User: Which surface of the bacterial sulfur reduction protein DsrE does this 63-residue minibinder cover?

Target: MEKVTIILQKPPYGKTNAAEAIRHALGGVSDGLDVQLILVNGGVLLAKKGQNDTGRGLTNLEEALKEDCLEMAVGVYADKLSLREQRLELTDLVEGIKVANGIEIAELIKESKATIIF

Starting binder: PRSFEDMTPDELRRAVNRWRAIGTFDDERQYELALAFIDGKATEADVALLPPFFRPIARNLLQ

Predicted complex (target, then binder):
Amino acid sequence: MEKVTIILQKPPYGKTNAAEAIRHALGGVSDGLDVQLILVNGGVLLAKKGQNDTGRGLTNLEEALKEDCLEMAVGVYADKLSLREQRLELTDLVEGIKVANGIEIAELIKESKATIIF
Amino acid sequence: PRSFEDMTPDELRRAVNRWRAIGTFDDERQYELALAFIDGKATEADVALLPPFFRPIARNLLQ
Repeated sequence: MEKVTIILQKPPYGKTNAAEAIRHALGGVSDGLDVQLILVNGGVLLAKKGQNDTGRGLTNLEEALKEDCLEMAVGVYADKLSLREQRLELTDLVEGIKVANGIEIAELIKESKATIIF
Repeated sequence: PRSFEDMTPDELRRAVNRWRAIGTFDDERQYELALAFIDGKATEADVALLPPFFRPIARNLLQ
């Protein structure tokens, strides 16, 4: 099974980047690829649990991350440095998300046949 | 880990609704077509009208 990495750098607020990242992850899964989603910088905000949806679609993205990515064995990794910069702790995250440091992220990317950045 | 092949029709409908809510379909017609595949009302000729991510799912449903 070929491995593909999707990197989300942009926060989910007011932008389509997170939805596009999830859509590409779904495409990889439906094509039989081994997909991993790596959240860096503002992208780690996608990993927050308990989003209060004020009509901005954050609750829908949280549910898609849980039900469509994590349930479908998409590896979801949050960058440790980015979590600290966003003042997020592991207990703030959707269950099943893994924390990875820069060395671990580099190894994940190195194992991939392709990397797509959003 | 689950695959799309393991989903029941009801689970797929719930998934299609989630995907619609995050904007993965181009328009209402694509969304309704995806539901028609789940309901067994679509044909192979309809596959090309679906977004690329759903086409493998649709082909599996035709079998």

Advisor: It covers a mostly helical face, where the target's nonpolar L26, V29, L61, A64 and M72 lie among R23, S30, N60 and the acidic E63, E67 and D68. The binder meets it with its N-terminal loop, its first helix, the loop after that, and its fourth helix. All structures and outcomes here are computed predictions, untested by experiment.

User: What does I22N/F53D do to the starting design?

Advisor: The binder's I22, in the first helix, rests against target N60, L61 and A64, while F53, in the fourth, hydrogen-bonds through its backbone to target S30. Computed binding goes down, and the variant has no reliable placement on the target. Trading two hydrophobic side chains for polar ones probably costs nonpolar packing.

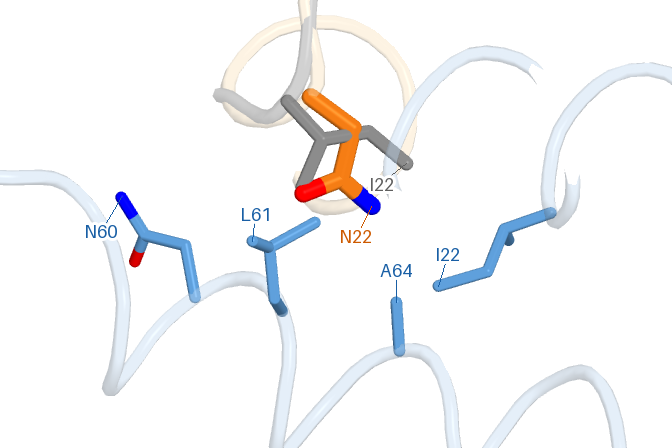
Binder I22N, overlaid on the earlier pose near target I22, N60, L61 and A64, with the old side chain gray, the new one orange and target residues blue. Each close-up shows one of several predicted models, with close polar atoms joined by dashes; the text counts only contacts that most of the models share.

User: What about S3W/R18K?

Advisor: Binder S3, in the N-terminal loop, has no lasting target contact. R18, in the first helix, lies against target E63 and E67 and forms a salt bridge with D68. The variant is expected to be a weaker binder, and its position is uncertain. Lysine keeps the charge, so arginine's reach and broad hydrogen-bonding tip may matter, although the tryptophan could also be responsible.

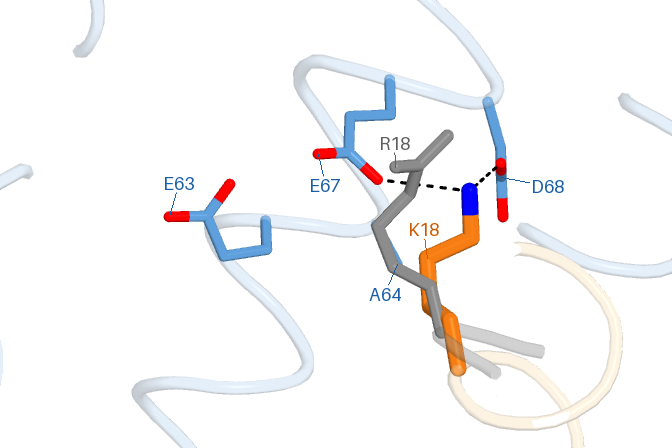
Binder R18K beside target E63, A64, E67 and D68.

User: How does S3L/W19H fare?

Advisor: Alongside S3, this changes the binder's W19, a first-helix residue that touches target L26 and hydrogen-bonds to D68. Computed binding drops, with no dependable bound structure. Histidine can donate a hydrogen bond, but may be too small to span both partners.

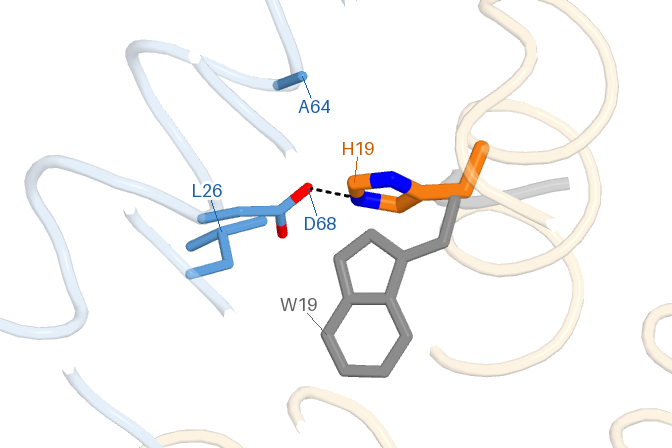
Binder W19H near target L26, A64 and D68.

User: And R18K/W19Y?

Advisor: Both original residues engage target D68, one by a salt bridge and the other by a hydrogen bond. A weaker binder is expected, and no clear binding arrangement emerges. Though conservative, these mutations shift the donor atoms, which may spoil the geometry around that carboxylate.

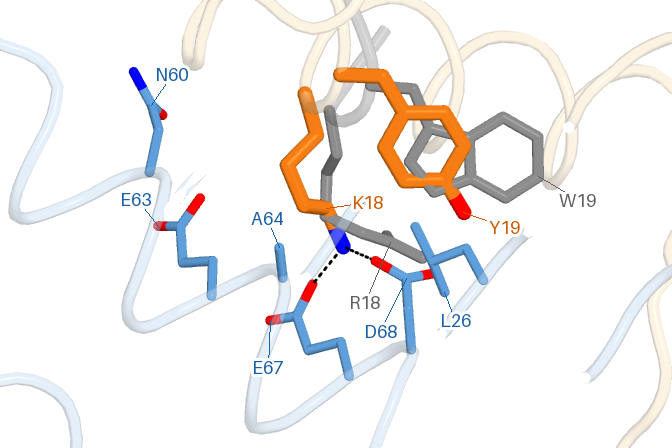
Binder R18K/W19Y facing target L26, E63, E67 and D68.

User: What happens with R18E/T24Y?

Advisor: Binder R18 faces the target's acidic cluster, and T24, in the loop after the first helix, touches target R23. Computed binding falls, leaving the complex poorly defined. Glutamate is plausibly repelled by target E63, E67 and D68, so the tyrosine's own effect is hard to judge.

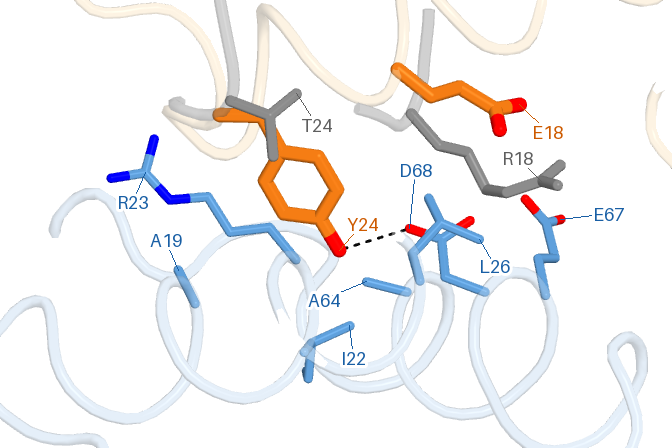
Binder R18E/T24Y with target A19, R23, E67 and D68.

User: What does A15F/F53G do?

Advisor: Binder A15, in the first helix, only grazes target D68, and F53 makes its backbone hydrogen bond to target S30. This variant is expected to bind more weakly and cannot be placed with confidence. Phenylalanine might crowd D68, while glycine removes a side chain and tends to destabilize helices.

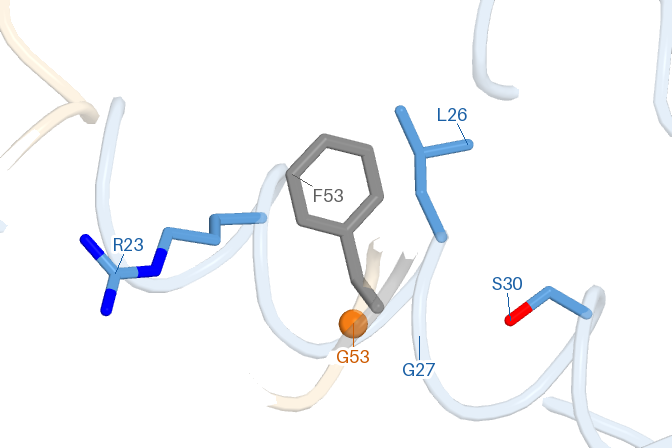
Binder F53G near target R23, L26, G27 and S30.

User: How about W19F/F53R?

Advisor: Binder W19 spans target L26 and D68, while F53 sits by target S30. Computed binding goes down, and the new contacts are uncertain. Phenylalanine lacks tryptophan's ring NH for hydrogen bonding, and arginine may bring unfavorable positive charge near target R23.

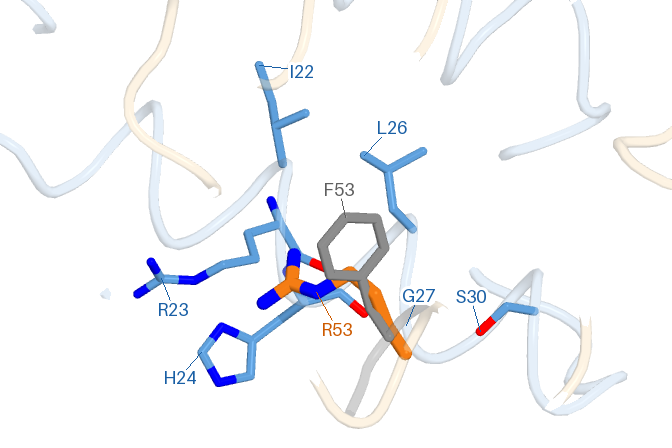
Binder F53R, overlaid on the earlier pose near target R23, L26 and S30.

User: And R18W/F53K?

Advisor: These replace the binder residues bonded to target D68 and S30, respectively. The prediction is a weaker binder without a settled orientation. Tryptophan cannot form the salt bridge, and lysine is a poor substitute for an aromatic ring, so either could explain the loss.

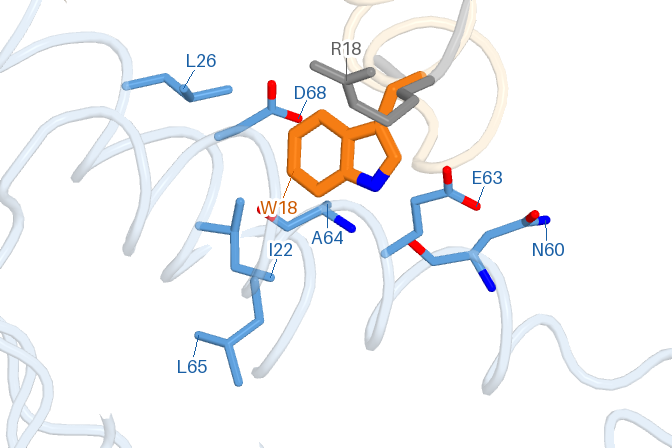
Binder R18W, overlaid on the earlier pose near target E63, A64 and D68.

User: What comes of W19I/I22L?

Advisor: Binder W19 contacts target L26 and D68, and I22, a helical turn away, contacts target N60, L61 and A64. Computed binding declines, with no trustworthy fit to inspect. Both replacements are hydrophobic, suggesting that this helix also needs particular shapes or the tryptophan's hydrogen bond. The starting design remains the running best.

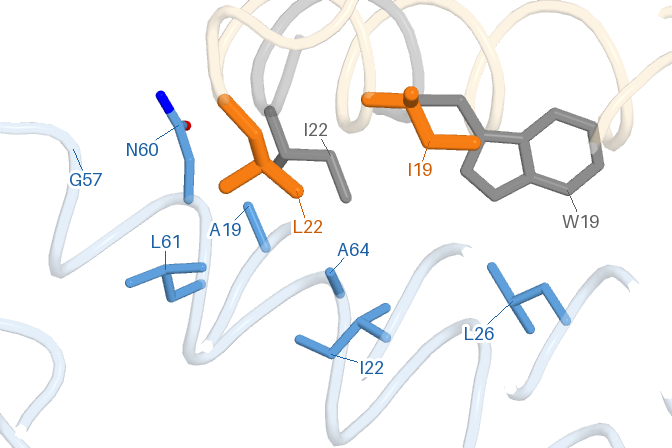
Binder W19I/I22L beside target L26, N60, L61 and A64.

User: How does M7L/I57M fare?

Advisor: Binder M7, in the N-terminal loop, leans on target M72, and I57, in the fourth helix, on target S30. Computed binding goes up, making this the running best. L7 keeps the M72 contact, while M57 only brushes S30. Elsewhere, binder R2 gains contact with target M72 and R18 with target A64, while binder F4 loses S30. The interface may settle a little differently, but neither mutation can be credited alone.

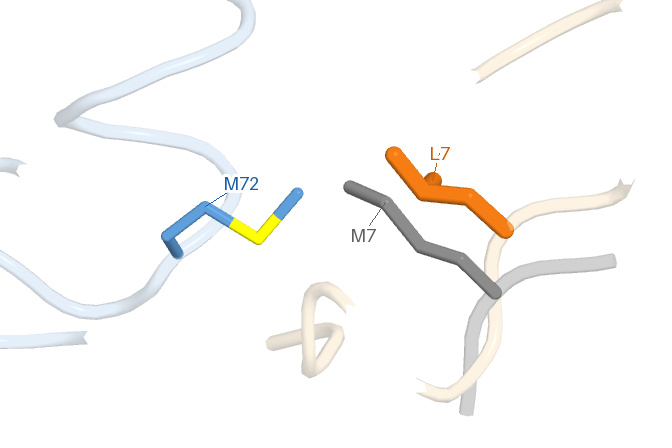
Binder M7L next to target M72.

User: With those carried forward, what about P9A/T24I?

Advisor: Binder P9, in the first helix, has no stable target contact. T24 touches target R23 and, in the running best, also makes a backbone hydrogen bond to it. The variant is expected to be a much stronger binder and becomes the running best. I24 lies against both A19 and R23 of the target, while A9 stays off the interface. Isoleucine probably suits the nonpolar surface of A19's methyl group and R23's carbon chain, though replacing proline could also help the helix.

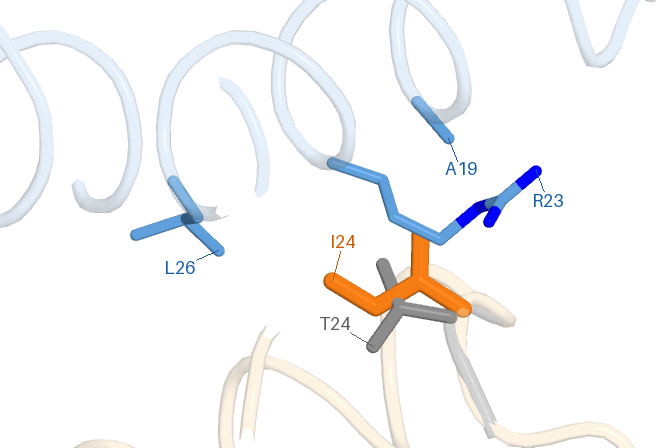
Binder T24I with target A19, R23 and L26.

User: On that design, what does S3I/P56F do?

Advisor: Binder S3 now skims target M72, and P56, in the fourth helix, sits against target S30. Computed binding goes down sharply, and no convincing complex emerges. A phenyl ring may not fit where the compact proline does, although S3I could contribute.

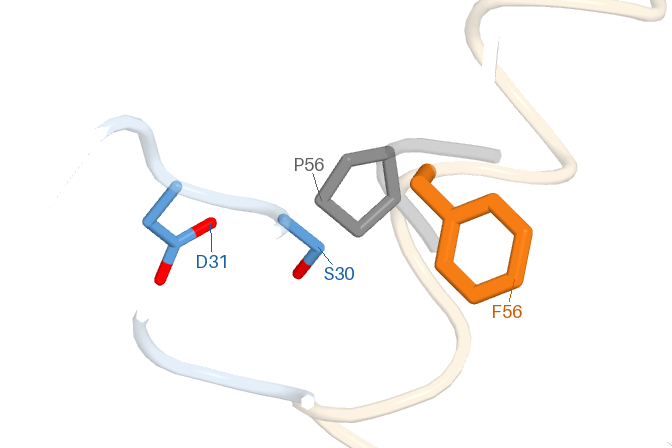
Binder P56F near target S30 and D31.

User: And S3L/F4I?

Advisor: Binder S3 makes only glancing contact with target M72, whereas its loop neighbor F4 nestles against target L26, V29 and M72. A much weaker binder is expected. L3 still just grazes M72, and I4 keeps V29 and M72 but loses L26. Binder R2 also loses M72, while binder I22 gains target A19. Isoleucine seems unable to span this hydrophobic patch as the ring does, though its effect is not isolated.

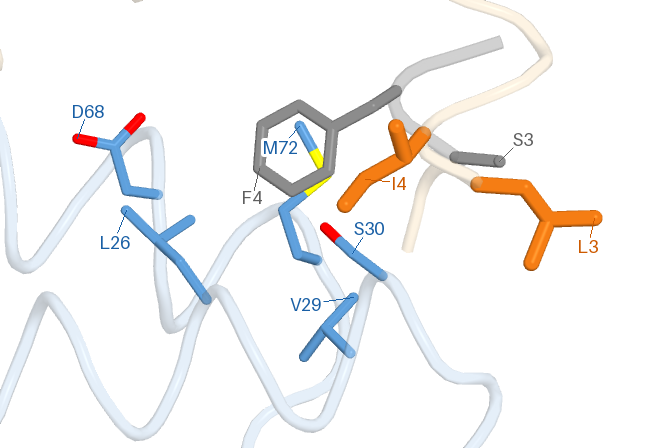
Binder S3L/F4I facing target L26, V29 and M72.

User: What happens with W19V/M57Q?

Advisor: Binder W19 engages target L26 and D68, while M57 has only marginal contact with target S30. Computed binding falls steeply, and the binder's placement becomes unreliable. Valine offers neither tryptophan's broad surface nor its side-chain hydrogen bond, making it the likelier cause.

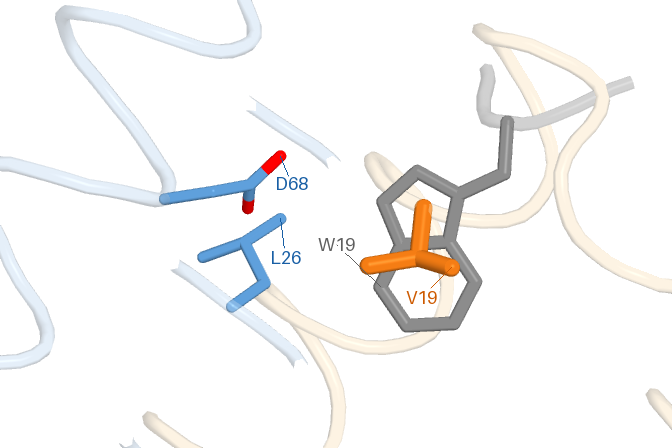
Binder W19V beside target L26 and D68.

User: How about S3R/W19L?

Advisor: Binder S3 lies at the fringe of target M72, and W19 bridges target L26 and D68. This variant is expected to bind far more weakly, with no well-defined bound position. Leucine might suit L26, but its side chain cannot hydrogen-bond to D68. That fits the other replacements of W19, although each comes with a second mutation.

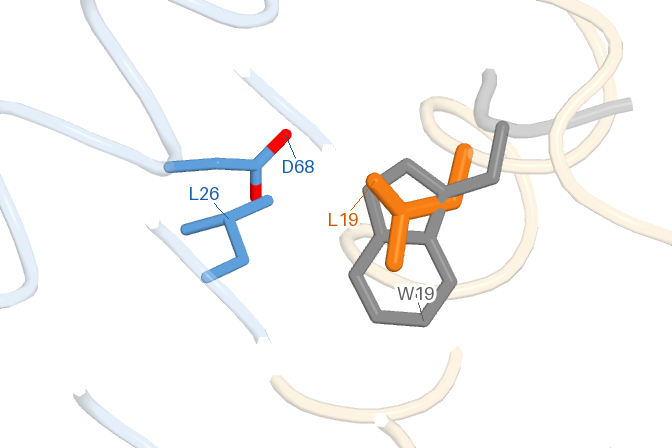
Binder W19L beside target L26 and D68.

User: What does I22F/F53S do?

Advisor: In the running best, binder I22 touches target N60 and L61, and F53 lies against target R23 and L26 while keeping its backbone bond to S30. Computed binding drops greatly, and the new contacts cannot be assigned. Phenylalanine may be too bulky at position 22, and serine cannot supply the ring's packing at 53.

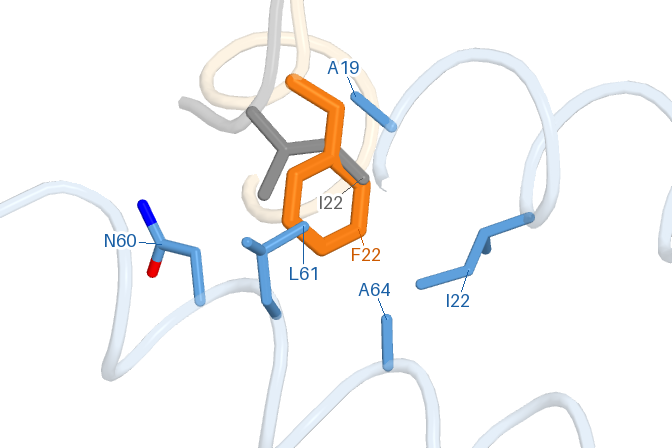
Binder I22F near target A19, I22, N60, L61 and A64.

User: And T8S/I24L?

Advisor: Binder T8, in the N-terminal loop, makes no consistent target contact, and I24 rests on target A19 and R23. Computed binding rises, and this variant becomes the running best. L24 touches the same residues, and S8 remains off the interface, so the contacts do not explain the gain. Leucine's shape may fit better, or serine may benefit its loop.

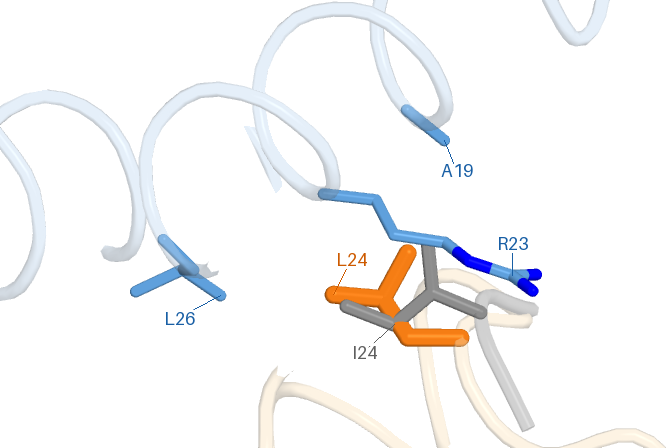
Binder I24L with target A19, R23 and L26.

User: Keeping those, how does S3F/A21Y fare?

Advisor: Binder S3 scarcely reaches target M72, and A21, in the first helix, touches target N60. The variant is expected to be a much weaker binder, so the running best stands. Y21 reaches target R56, G57 and N60, while F3 still only brushes M72. However, binder R2 loses its packing against target E71 and M72, and binder F4 loses target D68. The added bulk may unseat the N-terminal loop, outweighing the tyrosine's new contacts.

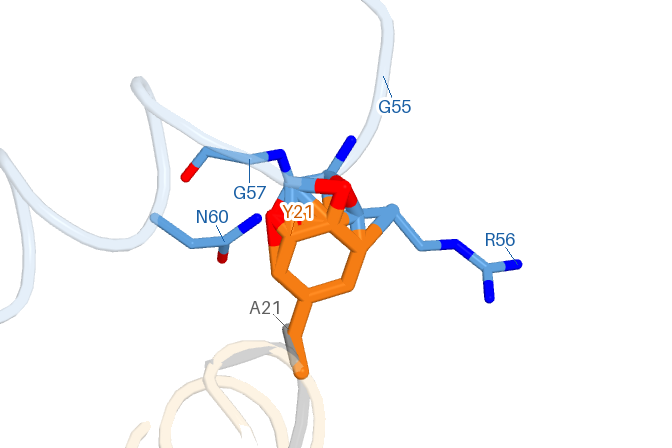
Binder A21Y near target G55, R56, G57 and N60.

User: Which design is best overall?

Advisor: It carries M7L/T8S/P9A/T24L/I57M relative to the start. It is expected to be a much stronger binder than the starting design, and its interface is predicted with confidence.

Final binder: PRSFEDLSADELRRAVNRWRAIGLFDDERQYELALAFIDGKATEADVALLPPFFRPMARNLLQ

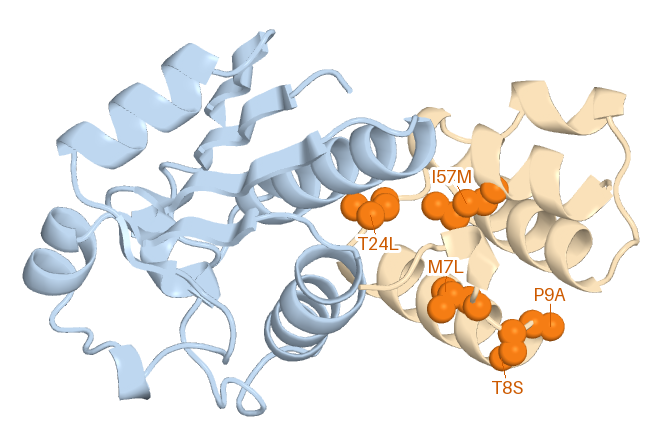
The whole final complex, with the target pale blue, the binder pale orange and side chains that differ from the start as orange spheres.

User: What does this target want from a binder?

Advisor: The predictions favor a first helix that presents R18 and W19 to target D68, with the arginine lying along the acidic cluster and the tryptophan also covering target L26. Nearby, they favor a small A21 against target N60 and isoleucine at 22 against N60 and L61. At binder position 24, the favored designs place an aliphatic side chain, leucine in the best, against target A19 and R23.

They also favor keeping the binder's aromatic F4 on target L26, V29 and M72, supported by L7 on M72 and by R2's backbone hydrogen bond to target E71. In the fourth helix, F53 covers target R23 and L26 and bonds through its backbone to S30, where the compact P56 also rests.

The predictions argue against replacing binder R18, W19 or I22, even conservatively, removing the rings at 4 or 53, or adding bulk at 3, 21 or 56. Because every variant pairs two mutations, each of these single-position preferences remains an inference.